# Reading an interface: a minibinder against a single-stranded DNA-binding protein

The starting design is a 75-residue minibinder with three helices. Its target is a single-stranded DNA-binding protein from Magnetobacterium, possibly just one domain of it.

Target sequence: MYNRVTLAGYITHPPDFRLVDDDKSVVTLRLAVNSFEEVLFIDVVAFDKQAESCHKYLDKGSPILVEGRLKESTWEYEGQKKTKVQCIASKVVFLPRSGAKPELEEPF

Starting binder: MSDERAIRQLRFARNMFLAARRLYEESGGEEITEELFRSFKAMVKRYARELVRRVKDPSPEALELYRELLEEVDQ

Co-folded model of the target and the binder:
């Protein structure tokens, strides 16, 4: 029973921040992780104070270092089961920018 | 793996490493823990080595970036 992941990359879109109820908040970050000839795109989910900080300080192209766990989410869309793997962040580290614009590689 | 792609990824890895090191040193381990920084440092070394290994005939530029990164990580 061990589920830990460390990811480093750049977010591809502005943070998707939402209030869930009175005092709870969630952010979803779309993270691009260069992996040699490929690019991994994965959602990183953070809650409450971390979600608020991500919303306040991050934007498209922001570099981050993430520690968390993987979680499979399942839902139905148009009568079919859909599945994706998300990273539930325990820690999102906001890396300072180098002053040069990061290059975001898109698969298309 | 193309040489140009490896150079871009070496630069990204170096920039991220230097940013993480600066944050670690300046925050006294508050913003990024020693354990997380050590893990990230090891990953950067492994990733950089594999990037160069995957290039059939690496250019002098790619090799120079690789050596610079290893030196910075080993400081």
């Amino acid at each position: 029973m061990y589920n830990r992941v460390t990811l480093a990359g750049y977010i591809t879109h502005p943070p998707d921040f939402r209030l869930v109820d009175d005092d709870k908040s969630v952010v979803t970050l779309r993270l691009a992780v260069n992996s040699f000839e490929e690019v991994l795109f994965i959602d990183v989910v953070a809650f409450d104070k971390q979600a608020e900080s991500c919303h306040k300080y991050l934007d498209k192209g922001s570099p981050i270092l993430v520690e968390g766990r993987l979680k499979e989410s399942t839902w139905e869309y148009e009568g079919q089961k859909k599945t994706k793997v998300q990273c539930i962040a325990s820690k999102v580290v906001f890396l300072p920018r180098s002053g040069a614009k990061p290059e975001l590689e898109e698969p298309f | 793996m193309s040489d140009e792609r490896a150079i871009r990824q070496l630069r990204f890895a170096r920039n991220m490493f230097l940013a993480a090191r600066r944050l670690y040193e300046e925050s006294g381990g508050e913003e990024i823990t020693e354990e997380l920084f050590r893990s990230f440092k090891a990953m950067v070394k492994r990733y950089a080595r594999e990037l160069v290994r995957r290039v059939k005939d690496p250019s002098p530029e790619a090799l120079e970036l690789y050596r610079e990164l290893l030196e910075e990580v080993d400081q």

The binder meets the target mainly through helices 1 and 2. Its M16, L36 and F40 lie on the target's strands, M16 against A8, G9 and Y10, L36 against L65 and E67, and F40 against A8 and L65. The binder's M1, Y47, E50, L51 and R54 gather around the target's loop residue F36, while R8, F12, N15, A19 and R22 meet the target's C-terminal tail.

All structures and binding changes here are computed predictions, unconfirmed by measurement. Each mutant carries script-chosen swaps in the binder and is compared with the incumbent, the best design so far.

## 1. R5Y + F12E + I32M

With R5Y + F12E + I32M, predicted binding is essentially unchanged. Y5 keeps the arginine's hydrogen bond to the backbone of target F36. E12 leaves the target's tail to touch its Y10 and hydrogen-bond to its N34, and M32 shifts from target V93 to L65. Binder Y47 loses its bond to the target's N34 backbone, so gains and losses may cancel. The starting design remains the incumbent.

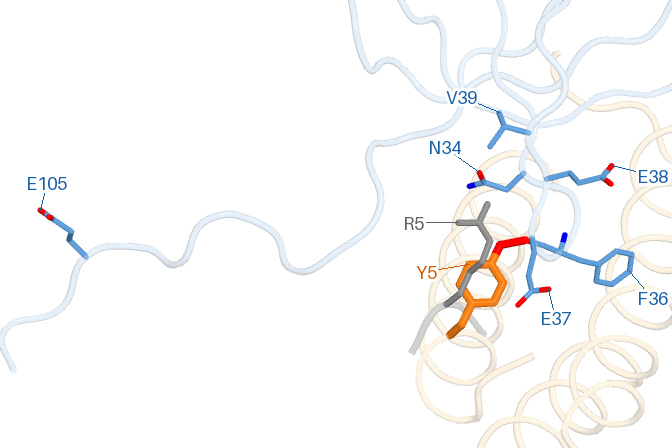
R5Y near target N34, F36 and E37, with the old side chain gray, the new one orange and target residues blue. Dashes in these pictures mark polar contacts in a single prediction; some don't hold up in repeat predictions, and the text doesn't count them.

## 2. A13S

A13S is predicted to improve binding. Neither alanine nor serine at this helix 1 position makes steady contact with the target, so the contacts do not explain the gain. S13 is carried forward.

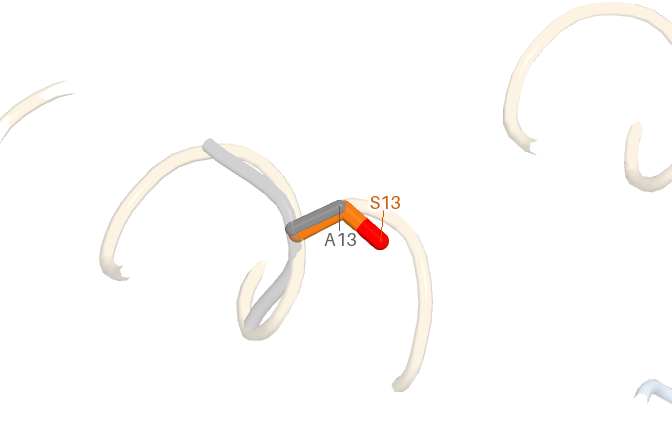
A13S, with no target residue close enough to draw.

## 3. E31Y + L36E

E31Y + L36E is predicted to bind far worse. No reliable pose emerges for this mutant. In the incumbent, the loop residue E31 only grazes target K91 and V93, while L36 rests on target L65 and E67. A glutamate at 36 would put negative charge beside both a leucine and another acid. That is a plausible cause, though the swaps are not separated, and both are dropped.

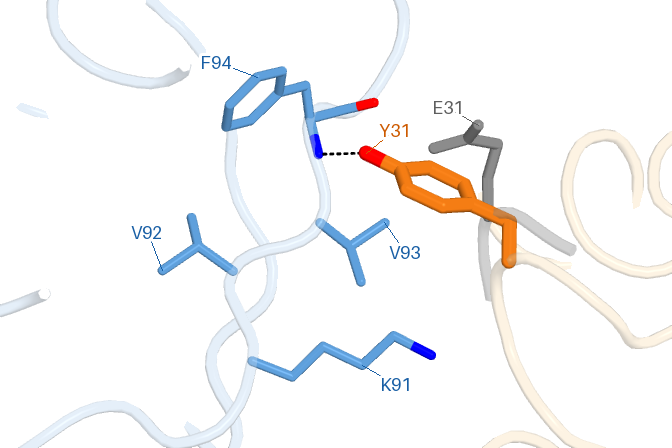
E31Y beside target K91, V92, V93 and F94.

## 4. E31K + E50V

Predicted binding is reduced by E31K + E50V. K31 forms a backbone hydrogen bond to target K91, and V50 touches target F36 as the glutamate did. The contacts show no obvious loss. Placing lysine near lysine could cost something, as could valine's poor fit to a helix. The incumbent stays.

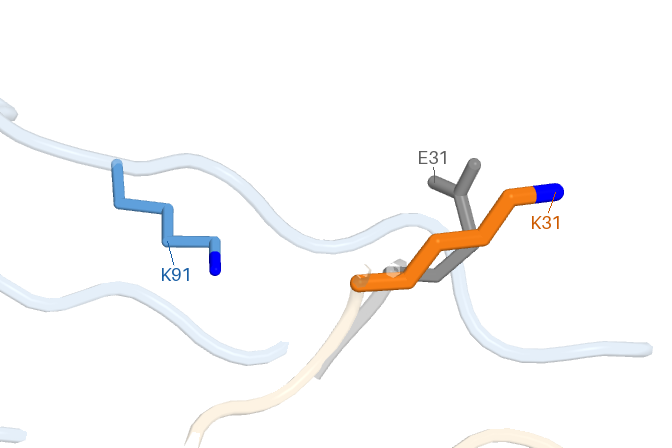
E31K beside target K91.

## 5. F40V

F40V is predicted to be harmless, with no clear gain. Valine keeps the contact with target L65 but no longer reaches A8, and binder L36 slips off L65. Meanwhile binder F12 picks up target A8 and G9, and binder M16 picks up L95. Neighbors seem able to compensate for a smaller nonpolar side chain here. The incumbent keeps F40.

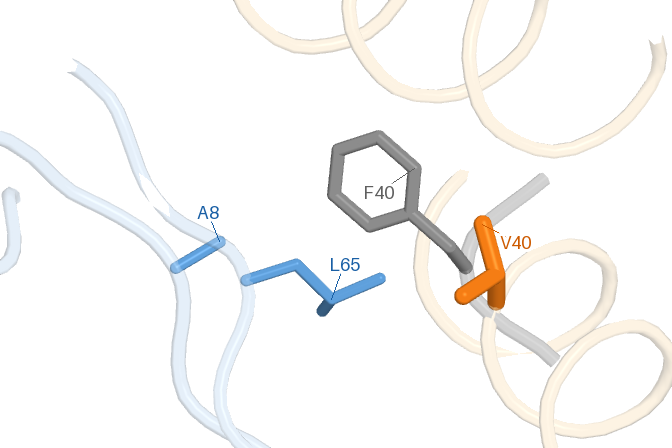
F40V over target A8 and L65.

## 6. M1F + L23F + I32Y

M1F + L23F + I32Y is computed to be strongly unfavorable. The binder shifts on the target. F1 still touches target F36 and E37, but F23 moves from target P96 to K91 and V93, and Y32 reaches target R4 and hydrogen-bonds to E67. Binder R5, Q9 and L36 lose their contacts with target E37, N34 and L65, respectively. The added rings may push the helices out of place, and none is kept.

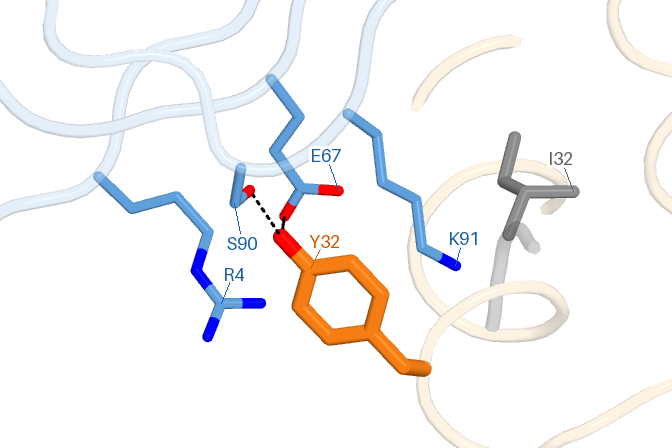
I32Y near target R4, E67, S90 and K91, with the old binder laid onto the new pose.

## 7. L36E + S39N + L51A

L36E + S39N + L51A is predicted to impair binding severely. The model cannot place this mutant with confidence. S39 had no steady target contact, but L36 covered target L65 and E67, and L51 touched target F36, so helix 2 gives up a leucine at each of these patches. L36E is shared with mutant 3, which raises suspicion without isolating it. The incumbent stands.

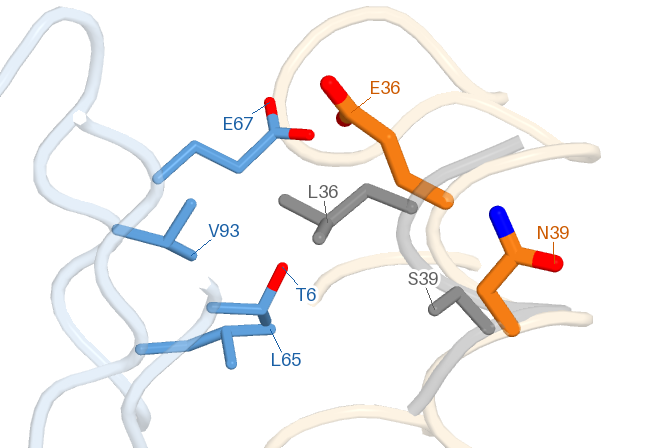
L36E + S39N near target T6, L65, E67 and V93, with the mutant laid onto the earlier design's pose.

## 8. Q9H + E50V

For Q9H + E50V, predicted binding is sharply reduced. Binder Q9 lay against target N34 and F36 and hydrogen-bonded to the F36 backbone, whereas histidine only touches F36. V50 stays on that residue too, but binder R54 loses a salt bridge to target E37. A looser hold on this loop may explain the drop, with either swap contributing. Both are discarded.

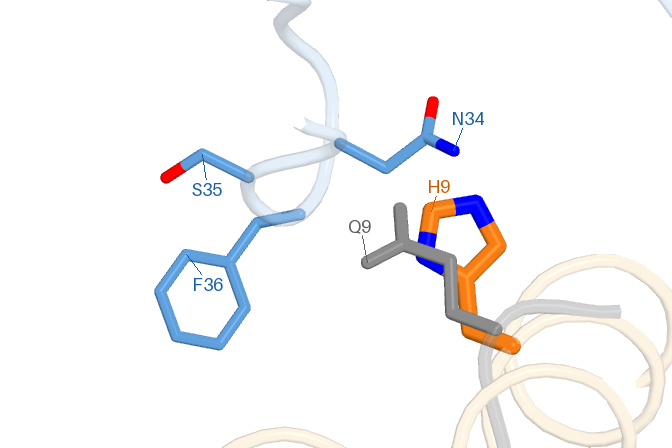
Q9H beside target N34, S35 and F36.

## 9. N15T + S39T + Y66E

N15T + S39T + Y66E is predicted to bind better. Position 15 trades a faint touch on target S98 for one on L104, and position 66, in helix 3, has no steady target contact before or after. T39 now rests on target T6, perhaps thanks to its added methyl group, and binder M16 gains target L95. No single swap can be credited, and all three enter the incumbent.

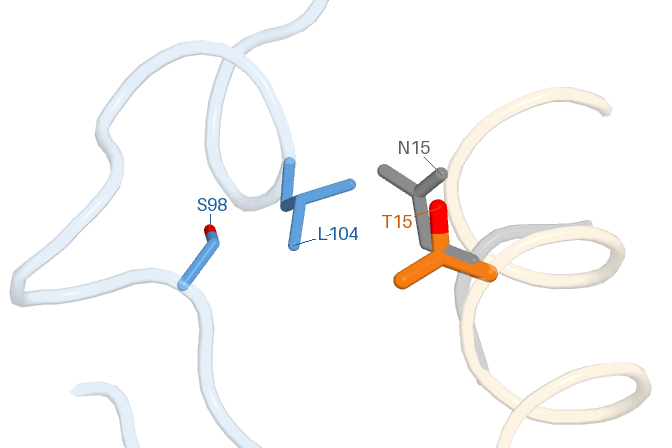
N15T near target S98 and L104.

## 10. M16N

M16N is predicted to be very harmful. Methionine lies against target A8, P63 and L95, whereas asparagine loses A8 and only brushes Y10, P63 and L95. Because this swap stands alone, the inference is fairly direct: a short polar amide cannot replace a long, flexible chain on this nonpolar patch. M16 stays.

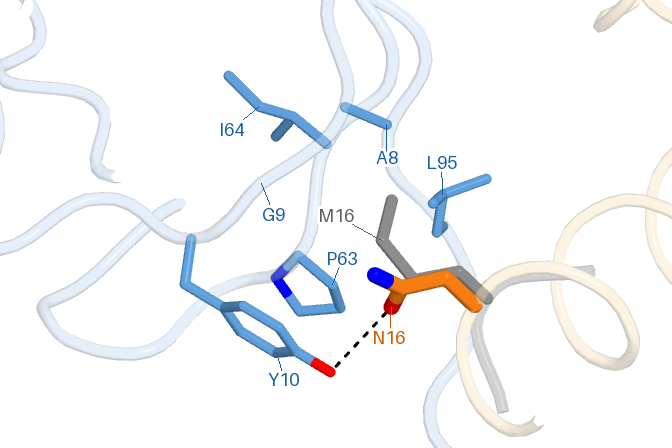
M16N among target A8, G9, Y10, P63, I64 and L95.

## 11. L51A

L51A is predicted to bind much worse. Leucine presses on target F36, which alanine scarcely reaches. Binder M1 and R5 also stop packing against target E37, and Q9 against N34, although binder E31 gains a backbone hydrogen bond to target K91. The leucine's bulk probably helps seat the whole loop, and it is retained.

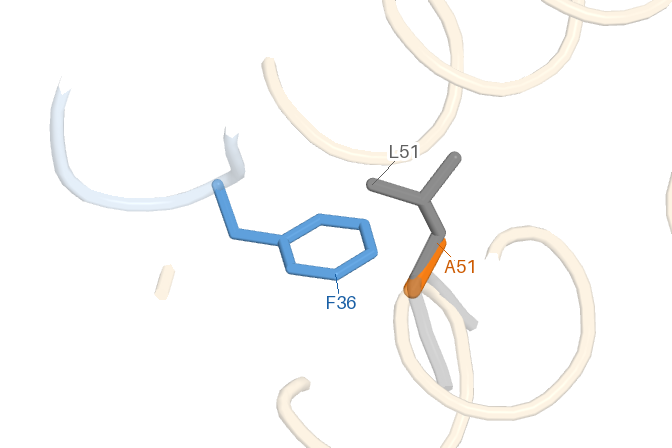
L51A beside target F36.

## 12. E31Y + L36Q

Predicted binding is greatly reduced with E31Y + L36Q. Y31 makes a backbone hydrogen bond to target K91, while Q36 keeps target E67 but loses L65. Glutamine is neutral, so charge repulsion cannot cover all the results at 36, and lost nonpolar contact fits them better. E31Y, also present in mutant 3, may share the blame. Neither swap is kept.

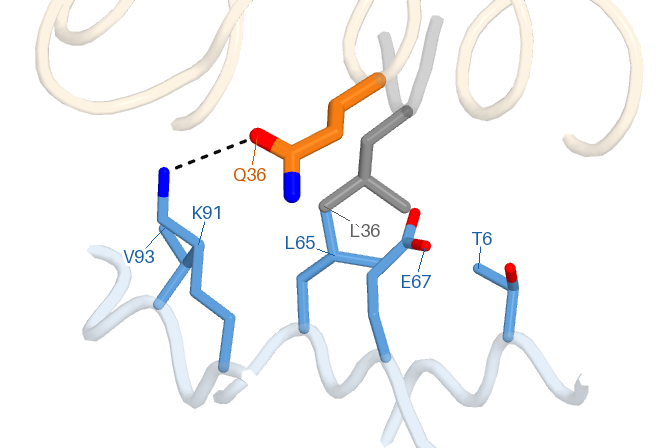
L36Q near target T6, L65, E67, K91 and V93.

## 13. M1K + F40D + Y47A

M1K + F40D + Y47A is computed to be highly unfavorable. It yields no dependable complex to inspect. In the incumbent, M1 touches target F36 and E37, F40 covers target A8 and L65, and Y47 both leans on F36 and hydrogen-bonds to its backbone. Aspartate would bring charge to a nonpolar spot that tolerated valine, and alanine removes tyrosine's ring and hydroxyl. Any of the swaps could matter, and all are dropped.

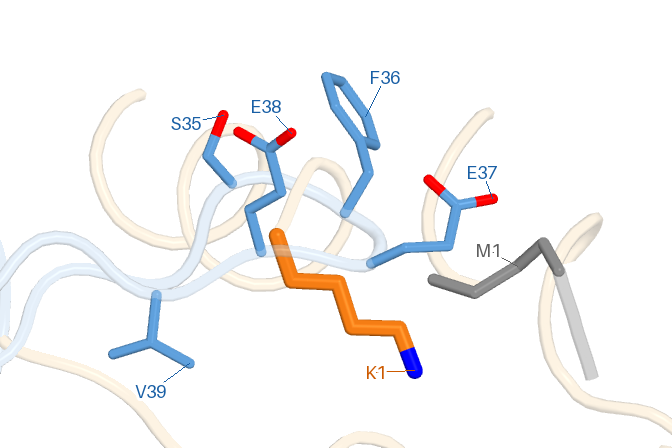
M1K near target S35, F36, E37 and E38, with the mutant laid onto the earlier design's pose.

## 14. Q9L + F12M

Predicted binding is improved by Q9L + F12M. L9 stays against target N34 without glutamine's hydrogen bond to the F36 backbone, so that bond appears dispensable. M12 touches target Y10, as F12 did in the incumbent. Binder M16 spreads onto target G9 and Y10, and binder Y47 moves a hydrogen bond from the target's F36 backbone to that of S35. The pair may let helix 1 settle more snugly, and both swaps are carried forward.

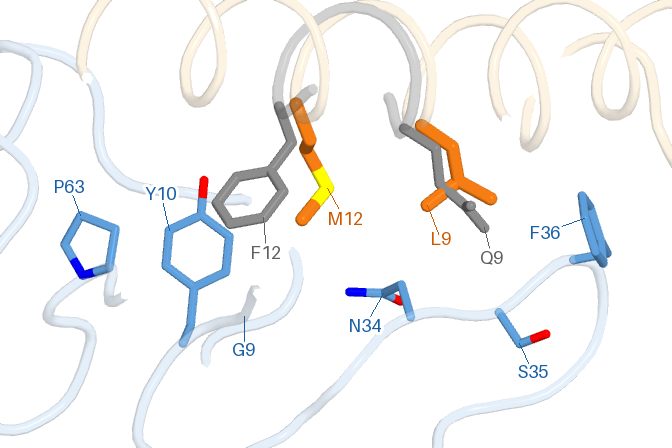
Q9L + F12M near target G9, Y10, N34, F36 and P63.

## 15. E72L

E72L leaves predicted binding about the same. Neither side chain at this helix 3 position has steady contact with the target, consistent with the lack of effect. The incumbent keeps E72.

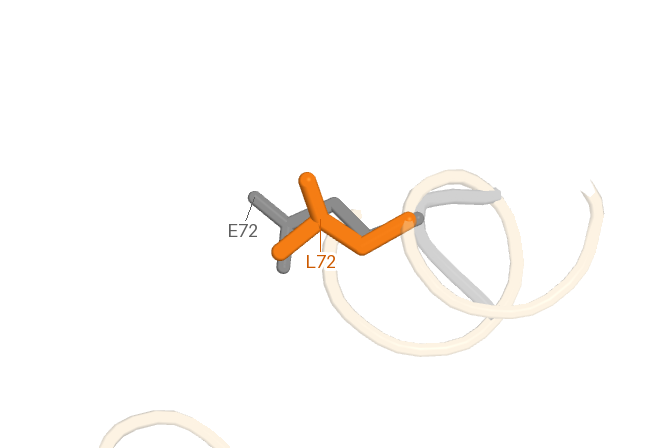
E72L, with no target residue near enough to show.

## 16. M1N + L9Y + M16H

M1N + L9Y + M16H is predicted to impair binding heavily. N1 lets go of target F36 and E37, while Y9 still meets target N34. H16 keeps target P63 and L95 but loses A8, G9 and Y10. This echoes M16N and suggests that a polar side chain covers the patch poorly, although the other swaps may contribute. The incumbent holds.

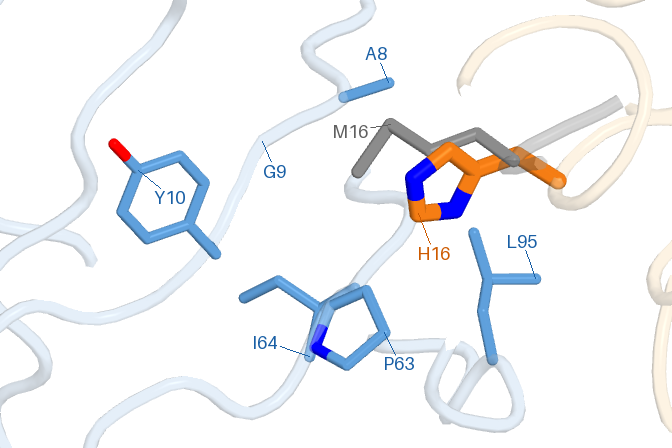
M16H among target A8, G9, Y10, P63, I64 and L95.

## 17. R22S + Y47L

R22S + Y47L is predicted to bind far worse. Position 22 has no steady target contact in the incumbent or the mutant. L47 still touches target F36 but has no hydroxyl, and the hydrogen bonds to the backbone of target N34 and S35 disappear. That loss is the likelier cause, and new backbone bonds from binder E30 and E31 to target K91 do not make up for it. Both swaps are rejected.

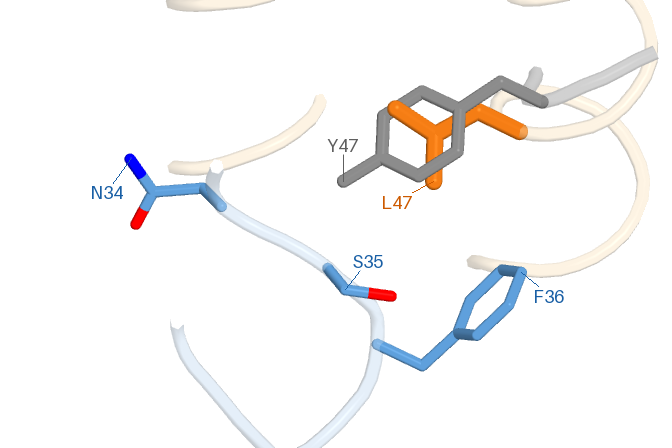
Y47L beside target N34, S35 and F36.

## 18. M1K + A19F + Y47W

M1K + A19F + Y47W is predicted to be severely harmful. No trustworthy pose is found. The swaps replace M1 at target F36 and E37, put a large ring where A19 meets target P96, and exchange Y47's hydroxyl-bearing ring for a bulkier indole. Crowding and lost hydrogen bonds are both plausible, but the effects cannot be separated. The incumbent is retained.

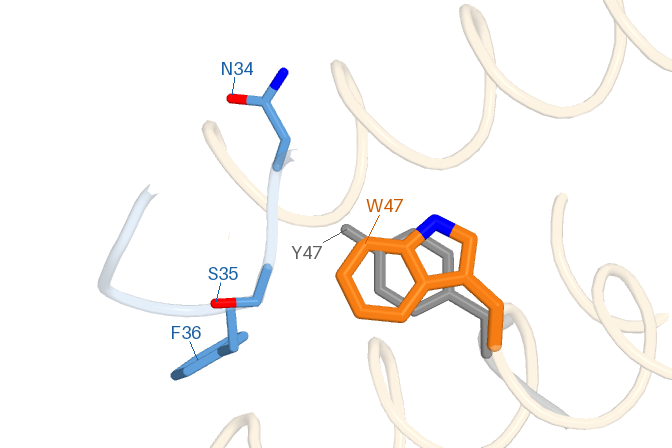
Y47W beside target N34, S35 and F36.

## The best design

Mutant 14 is the overall best. It carries Q9L + F12M + A13S + N15T + S39T + Y66E and is predicted to bind far better than the starting design, with a confidently modelled interface.

Final binder: MSDERAIRLLRMSRTMFLAARRLYEESGGEEITEELFRTFKAMVKRYARELVRRVKDPSPEALELERELLEEVDQ

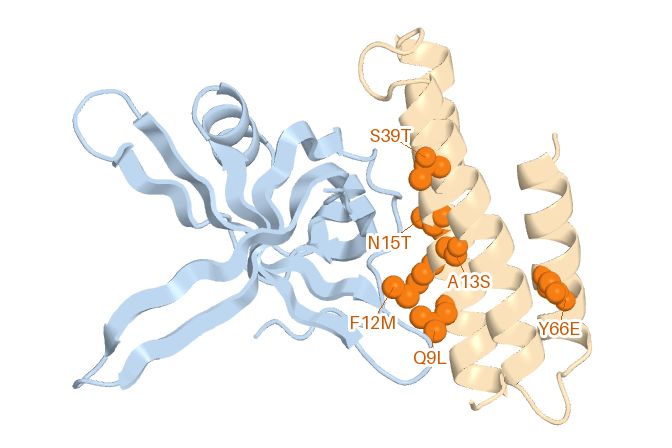
The final complex, with the target pale blue, the binder pale orange and side chains that differ from the start as orange spheres.

## What this target wants

On the target's strands, the predictions favor nonpolar cover. Binder M16 spans target A8, G9, Y10, P63 and L95, and shortening it to asparagine is enough for a large predicted loss. Binder 36 appears to need a leucine-like side chain over target L65, though it was never changed alone. Binder 40 accepts phenylalanine or valine.

At the target's N34 to E37 stretch, the predictions favor leucine's bulk at binder 51 against F36, and tyrosine at binder 47 to combine packing with hydrogen bonds to the target backbone. The evidence for Y47, as for keeping M1 and E50, comes only from combined swaps.

Around these anchors, the favored choices are L9 and M12 together, against target N34 and Y10, and T39 on target T6 in company with T15 and E66. S13 is also favored, for no visible reason.

The predictions argue against polar or charged residues on the nonpolar patch, against trimming the side chains around target F36, and, more tentatively, against new aromatic bulk at binder 19, 23 and 32 together with other changes. An extra hydrogen bond at the rim does not rescue a mutant that loses these central contacts.